Interviewer: The target is RsfS, the bacterial ribosomal silencing factor, and the binder is a nanobody. Here are the two starting sequences, each numbered straight along its own chain rather than by an antibody scheme.
Target, RsfS: MVRPKTIAKFMLEKKATNIKIFDVRKITSITDFFIVCDASSEPQIKAILNHVSRSLKKKGMRPVNIEGQDRNDWVLIDYFDFIIHIFSEDKRAFYDIDRLWADAKITHIEDQDEK
Starting nanobody: QVQLVESGGGLVQAGDSLRLSCAASGRTFSEYSMAWFRQAPGKEREFVAAITSNGRIAYYADSVRGRFTISKDNAKNTVNLRMNSLKSEDTAIYYCAAILAEDFGNFDPNDGGYYWGQGTQVTVSS

Predicted structure:
């Protein structure tokens, strides 16, 4: 099984920001993990989506569902055991997913090269 | 195959800073991802921070993000944890851990494959 931190690494490879892993196993039955990131543009949303999905496909994983591919503000990729969210920066604050799942165990991911 | 020794713990007051260091011995230090865990009395060991083998990606628990900084020096075989703005809830034994290159788990201390140090005590008085 691919680990959430591996997905976060794929996101960083396409310069995603504000990357968080929410461990929700103790608070909902929807999935085990949310992996969430921000993108600064519609092309970057597509780049992150394509890179993450292609990288997971090489590891033998296919999504159950993908929502929002034709949108410019939010894409959801459902892999059953985890759900990936790619937001535009503006919509990340509007949907406030961080507050909705604040009781989850949250891991933050930082790229040391961007400091 | 790797031996880890933590240092830098002590008694400090809330708001103070500390720097923990973990010295590693062994041939393959540069191949390990490194992590800090902590264990308060009566609680289970919990993840604090981790850094990839090449030092480019760091991971932080929500409770320490923005206050703690992990760094890795492959030339000196050390990993450090700079802890700023310490709080009483940071009081714990801090353990250095080496994570096997193929095991990128969710930083669960109960997963196999960790090499553990002996721990160093950090006590933050209010």
């Amino acid at each position: 099984m691919v680990r959430p931190k591996t997905i976060a690494k794929f996101m960083l490879e396409k310069k995603a920001t504000n990357i968080k892993i929410f461990d929700v196993r103790k608070i909902t039955s929807i999935t085990d993990f949310f992996i969430v990131c921000d993108a600064s543009s519609e092309p970057q949303i597509k780049a992150i989506l394509n890179h993450v999905s292609r990288s997971l496909k090489k590891k033998g994983m296919r999504p159950v569902n993908i929502e929002g591919q034709d949108r410019n503000d939010w894409v959801l990729i459902d892999y059953f055991d985890f759900i990936i969210h790619i937001f535009s920066e503006d919509k990340r604050a509007f949907y406030d997913i961080d507050r909705l799942w604040a009781d989850a165990k949250i891991t933050h991911i930082e790229d040391q090269d961007e400091k | 195959q790797v031996q880890l020794v933590e240092s830098g713990g002590g008694l400090v007051q809330a708001g103070d800073s500390l720097r923990l260091s973990c010295a590693a011995s062994g041939r393959t230090f540069s191949e390990y991802s490194m992590a800090w865990f902590r264990q308060a009395p009566g609680k289970e060991r919990e993840f604090v921070a981790a850094i990839t083998s090449n030092g480019r990606i760091a991971y932080y628990a929500d409770s320490v993000r923005g206050r703690f900084t992990i760094s890795k020096d492959n030339a000196k075989n050390t990993v450090n944890l700079r802890m700023n703005s310490l709080k009483s809830e940071d009081t714990a034994i801090y353990y250095c851990a080496a994570i096997l290159a193929e095991d990128f788990g969710n930083f669960d201390p109960n997963d196999g494959g960790y090499y553990w140090g002996q721990g160093t005590q950090v006590t933050v008085s209010s």
What does this protein do, and where does the nanobody sit?

Designer: RsfS binds the large ribosomal subunit and keeps it from joining the small one. The site is centred on a target strand, K105 to D111, running into a loop with Q112 and D113. Beside it lie R3 and a helix carrying K5, K9 and L12. Everything here, poses and outcomes alike, is a structure prediction model's reasonable guess, not a laboratory measurement.

The nanobody's CDR2 and the framework after it run along that strand. R56, A58, Y60 and D62 make backbone-backbone H-bonds with target Q112, E110, H108 and I106. Side chains add to this: R56 forms a salt bridge with D113, I57 packs against K9 and L12, Y59 covers K5, T107 and I109, and R65 pairs with E110. From CDR3, D103 forms a salt bridge with R3, F104 and F107 lie on K5, and N106 touches F33.

Interviewer: Start in CDR3. What happens with D103P and N106F together?

Designer: The modelled interaction gets much weaker, so the starting design stays the reference. D103 had its salt bridge with target R3, and N106 its contact with F33. Proline carries no charge, so that salt bridge cannot survive, which may be part of the loss. The model finds no placement it trusts, so the new contacts can't be read and the two mutations can't be separated.

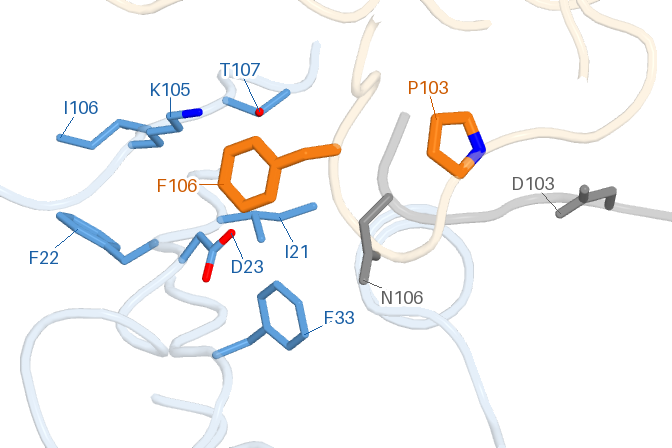
Binder mutations D103P and N106F near target residues I21, F33, K105 and T107, with old side chains gray, new ones orange and the target's residues blue. Here and below, any dashes link polar atoms that lie close in one sampled model; the description keeps to bonds found in a majority of the models.

Interviewer: Now CDR2, with A58Y alone.

Designer: It is predicted to be severely damaging, and the reference is unchanged. A58 is a small residue whose backbone pairs with target E110 while its side chain rests on Q112. A tyrosine ring is far bulkier than a methyl group, so crowding against the strand is a likely cause. No dependable pose comes out to confirm it.

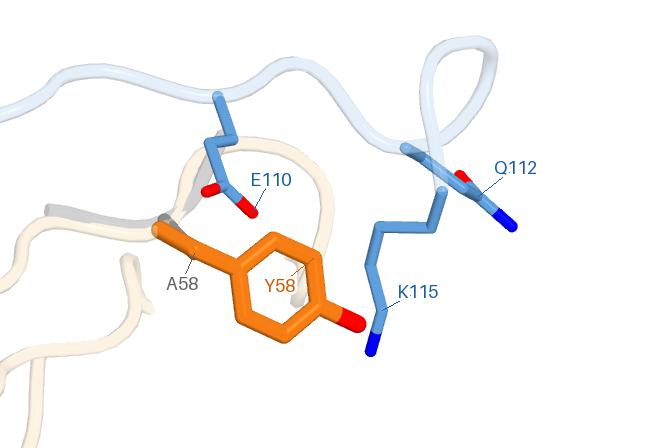
Binder mutation A58Y near target residues E110, Q112 and K115.

Interviewer: P109Y, further along CDR3?

Designer: This design comes out ahead in the prediction and becomes the new reference, so Y109 is carried forward. Yet neither the old proline nor the new tyrosine has a lasting contact with the target. The contacts don't explain the gain.

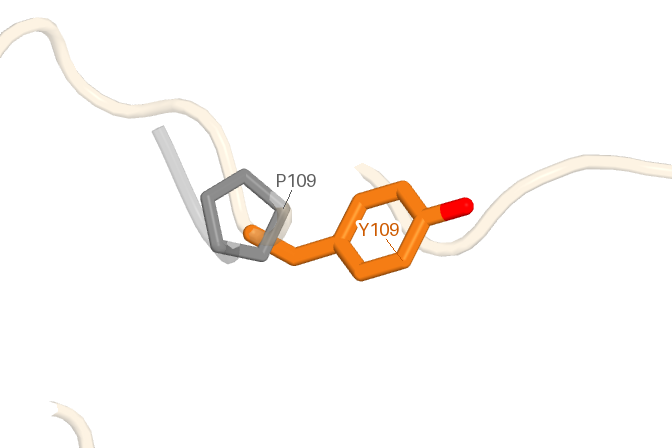
Binder mutation P109Y, with no target residue close enough to be drawn.

Interviewer: With Y109 in place, what do R56H and I57H do to CDR2?

Designer: The pair falls far behind in the prediction, and the reference holds. R56 was forming a salt bridge with target D113, and I57 was packing on K9 and L12. Histidine is more polar than isoleucine and usually carries less positive charge than arginine, so both positions plausibly lose something. Without a believable pose, the blame can't be divided.

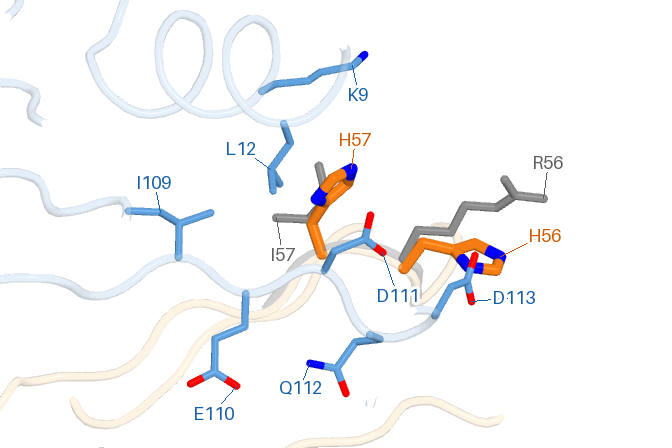
Binder mutations R56H and I57H, laid onto the earlier design's pose, near target residues K9, L12, D111, Q112 and D113.

Interviewer: And N54D with N106Q, one in CDR2 and one in CDR3?

Designer: They are predicted to be tolerated, with no real change, so neither is carried forward. Residue 54 stays clear of the target as either asparagine or aspartate. Q106 keeps the contact with target F33 and adds an H-bond to R25. Nearby, F107 gains packing on K5 but loses its backbone H-bond to K105. Those shifts may roughly cancel.

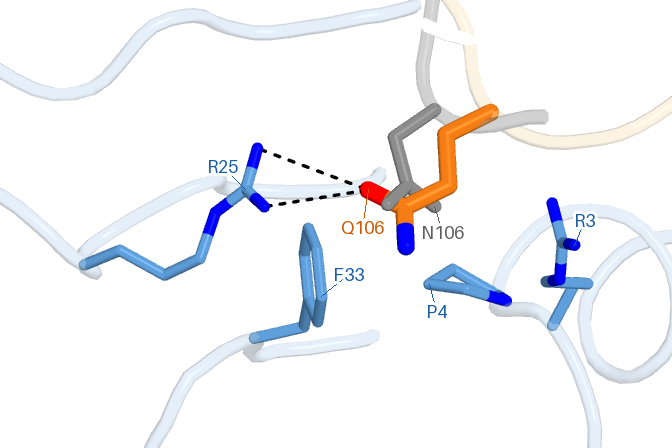
Binder mutation N106Q near target residues R3, P4, R25 and F33.

Interviewer: Back to position 58: A58V?

Designer: The modelled interaction stays about level, and A58 remains in the reference. V58 keeps the backbone-backbone H-bond with target E110 and still packs on Q112, now touching E110 as well. Valine is only modestly larger than alanine, which probably explains why it fits where tyrosine did not.

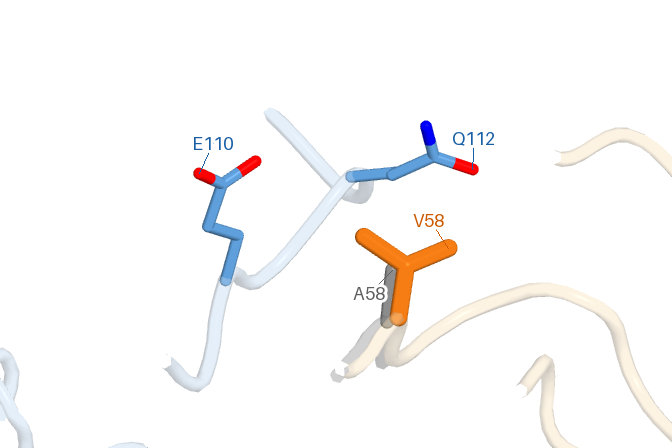
Binder mutation A58V near target residues E110 and Q112.

Interviewer: What about G55A together with Y59L?

Designer: The prediction drops a long way, and the reference stays put. G55 only grazes target Q112, whereas Y59 covers K5, T107 and I109. Leucine is greasy but lacks tyrosine's ring and hydroxyl, so weaker coverage there is a reasonable suspicion. The model can't settle on a pose, and G55A may share the blame.

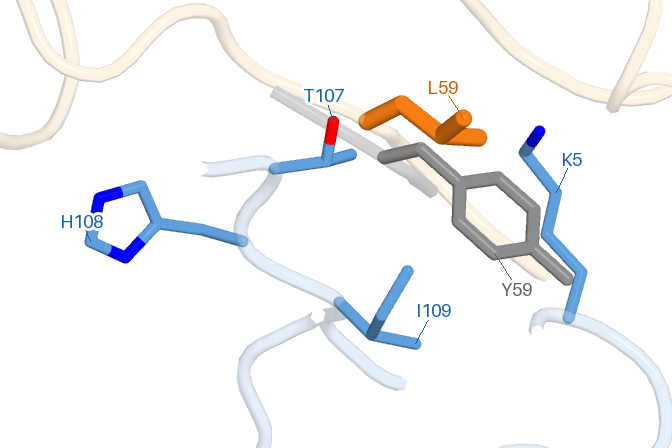
Binder mutation Y59L near target residues K5, T107, H108 and I109.

Interviewer: F104W, in CDR3?

Designer: It makes no real difference to the prediction, so F104 stays. The phenylalanine packs on target K5 while its backbone makes an H-bond to R3, and tryptophan does both as well. One flat aromatic ring seems to replace another here.

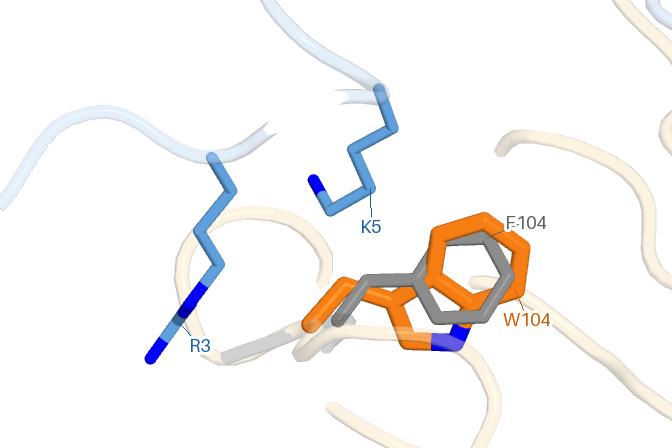
Binder mutation F104W near target residues R3 and K5.

Interviewer: And F104Y at the same place?

Designer: Again the prediction barely moves, and the reference is kept. Y104 retains the packing on target K5 and the backbone H-bond to R3. Around it, the Y59 side chain gains an H-bond to the backbone of K5, and F107 packs on K5 but gives up its backbone H-bond to K105. The added hydroxyl makes no listed contact of its own, which fits the flat result.

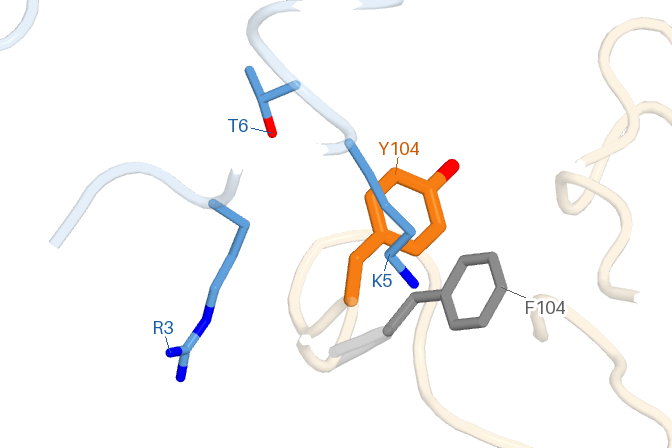
Binder mutation F104Y near target residues R3, K5 and T6.

Interviewer: Next, G55T with R56D.

Designer: Predicted to be strongly damaging; the reference survives. R56 had a salt bridge with target D113 and a backbone-backbone H-bond with Q112. Aspartate reverses the charge, so repulsion from D113 likely replaces attraction. The pose is too uncertain to show what G55T contributes.

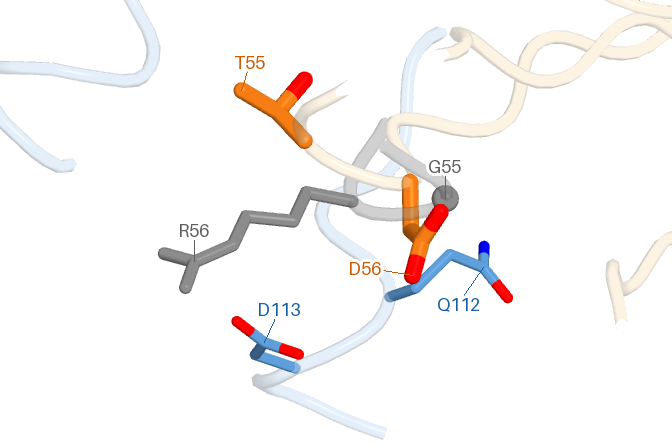
Binder mutations G55T and R56D, laid onto the earlier design's pose, near target residues Q112 and D113.

Interviewer: F107L and Y109P, which puts the original proline back?

Designer: The modelled interaction gets weaker, and the reference keeps F107 and Y109. F107 packs on target I21 and T107 and makes a backbone H-bond to K105. L107 only grazes T107, perhaps because it is smaller and has no ring. Y109P undoes a mutation that had helped, though, so the loss may belong to either change or both.

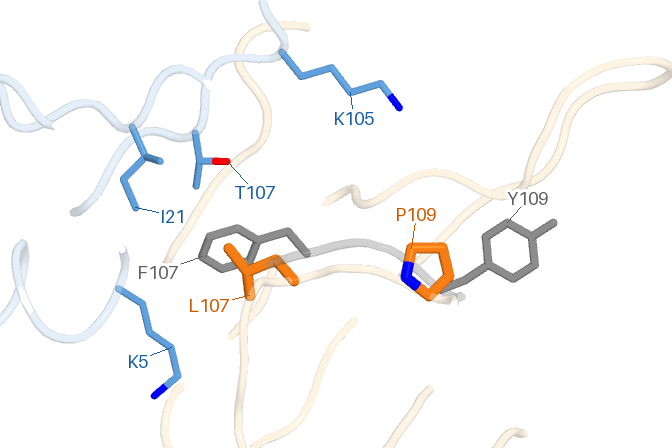
Binder mutations F107L and Y109P near target residues K5, I21, K105 and T107.

Interviewer: R56D again, this time with A58N?

Designer: This one lands far behind, with nothing carried forward. Position 56 again swaps a positive charge for a negative one beside target D113, the likeliest source of trouble. A58 had its backbone paired with E110 and its side chain on Q112. No reliable pose emerges, so the effect of asparagine there remains open.

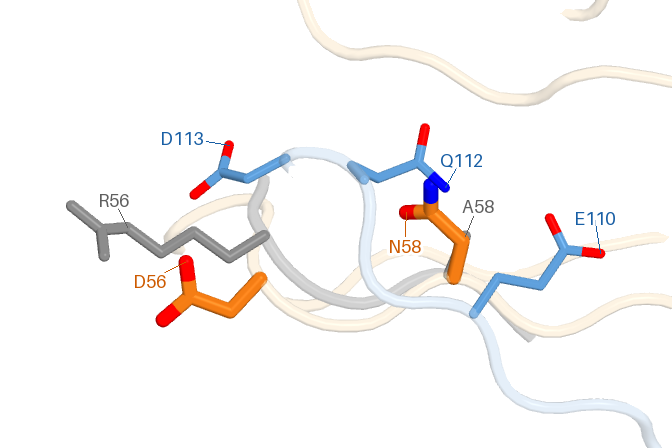
Binder mutations R56D and A58N, laid onto the earlier design's pose, near target residues E110, Q112 and D113.

Interviewer: And G55S with R56P?

Designer: The predicted interaction collapses here too, and the reference stands. Proline has no charge to offer target D113, so the salt bridge made by R56 must go. G55 was only brushing Q112, and whether serine hurts there can't be told from this pair.

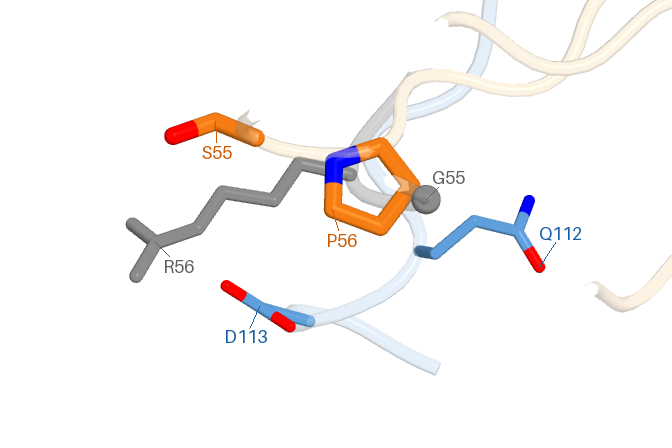
Binder mutations G55S and R56P, laid onto the earlier design's pose, near target residues Q112 and D113.

Interviewer: I51V and Y59M, both in CDR2?

Designer: They come out behind, though not disastrously, and the reference is retained. Residue 51 grazes target Q112 before and after. M59 still packs on T107 and I109 but no longer on K5, which suggests that a flexible, ringless chain covers this patch less well. G55 gains a backbone H-bond to Q112, while F107 loses its backbone H-bond to K105 and its packing on T107.

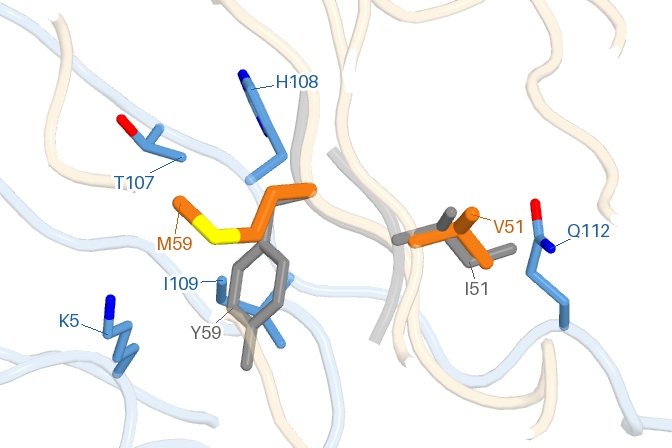
Binder mutations I51V and Y59M near target residues K5, T107, H108, I109 and Q112.

Interviewer: What does I57E do by itself?

Designer: It is predicted to be very damaging, so I57 stays in the reference. The isoleucine packs on target K9 and L12. Glutamate might have been expected to suit K9, but a charged side chain is a poor match for greasy L12, and that may weigh more. The model gives no firm pose to check this against.

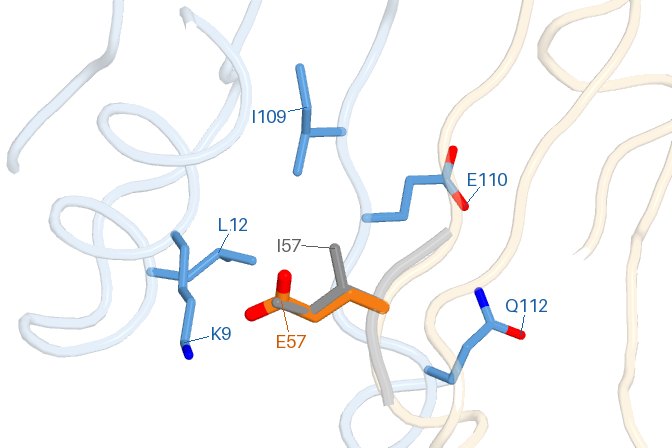
Binder mutation I57E, laid onto the earlier design's pose, near target residues K9, L12, I109, E110 and Q112.

Interviewer: And I57F paired with A58G?

Designer: The pair is predicted to be advantageous, and both mutations join Y109 in the new reference. F57 keeps K9 and L12 of the target and also reaches I109 and D111, as a larger aromatic side chain plausibly can. G58 gives up the packing on Q112 but keeps the backbone-backbone H-bond with E110. Elsewhere, R56 adds a salt bridge with D111, the Y59 side chain an H-bond to the backbone of K5, and Y60 an H-bond to Q112. The two mutations were not tested apart, so they share the credit.

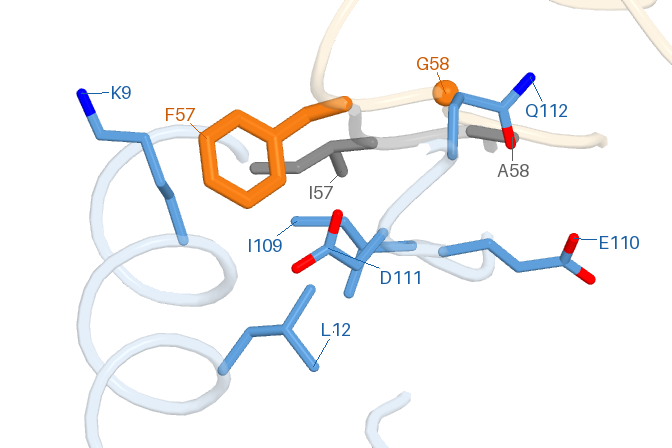
Binder mutations I57F and A58G near target residues K9, L12, I109, E110, D111 and Q112.

Interviewer: From that reference, F57I with D103R?

Designer: The modelled interaction weakens, and F57 and D103 are kept. The nanobody also moves to a different place on the target. I57 now packs on L76 and I83 instead of K9, L12, I109 and D111. D103 had only grazed R3; R103 lies against R71, where two positive charges probably repel. With both mutations and the pose changing, neither can be singled out.

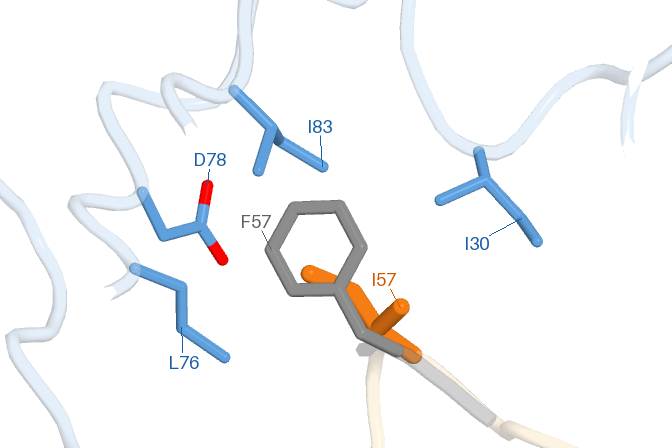
Binder mutation F57I, with the old binder laid onto the new pose, near target residues I30, L76, D78 and I83.

Interviewer: Then Y59V with F107I?

Designer: The prediction falls sharply, and the reference is unchanged. V59 still packs on target K5 and I109 but loses the side-chain H-bond to the backbone of K5, as it must without a hydroxyl. I107 loses its packing on K5, I21 and T107, and its backbone H-bond moves from K105 to K5. F57 also leaves I109, and F104 leaves K5. New contacts appear, including a D108 salt bridge with K5, but they evidently don't compensate in the model.

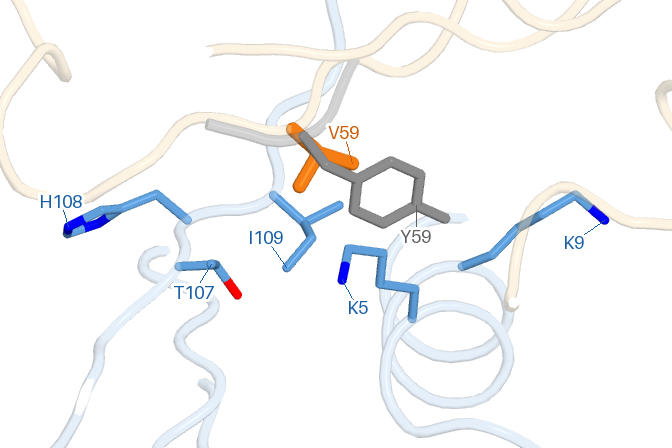
Binder mutation Y59V near target residues K5, K9, T107, H108 and I109.

Interviewer: So which design stands at the end?

Designer: The one carrying P109Y, I57F and A58G. It is predicted to be far better than the starting nanobody, with moderate confidence in its interface.
Final nanobody: QVQLVESGGGLVQAGDSLRLSCAASGRTFSEYSMAWFRQAPGKEREFVAAITSNGRFGYYADSVRGRFTISKDNAKNTVNLRMNSLKSEDTAIYYCAAILAEDFGNFDYNDGGYYWGQGTQVTVSS

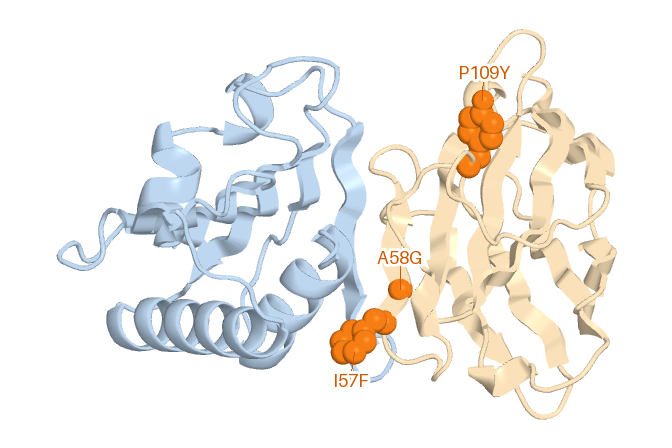
The whole final complex, with the target pale blue, the binder pale orange, and the side chains that differ from the start as orange spheres.

Interviewer: What, then, does this target want from a binder?

Designer: The predictions favor a binder that runs along the target's 106-to-112 stretch through backbone H-bonds from positions 56, 58, 60 and 62, with side chains filling in around them.

At 56, they favor a positive charge facing D111 and D113. Histidine, aspartate and proline all appear in strongly damaging designs, though always with a second mutation. At 57, they favor a greasy side chain over K9 and L12. Phenylalanine looks better than isoleucine, but it was never tested alone; glutamate, which was, is clearly disfavored.

Position 58 should stay small. Alanine and valine are about equal, glycine works alongside F57, and tyrosine is badly disfavored. At 59, tyrosine is the safest choice over K5 and I109: leucine, methionine and valine all sit in losing designs, each with a partner mutation.

In CDR3, position 104 accepts any of the three large aromatics, F, W or Y, against K5. F107 looks worth keeping for I21 and T107, although both its replacements came with other changes. N106 beside F33 tolerates glutamine. Tyrosine at 109 is favored over proline for reasons the contacts don't show.

The main things to avoid are negative charge at 56 or 57 and bulk at 58. Changes at G55 and D103 appear only in losing designs, always in company, so caution there is sensible but unproven.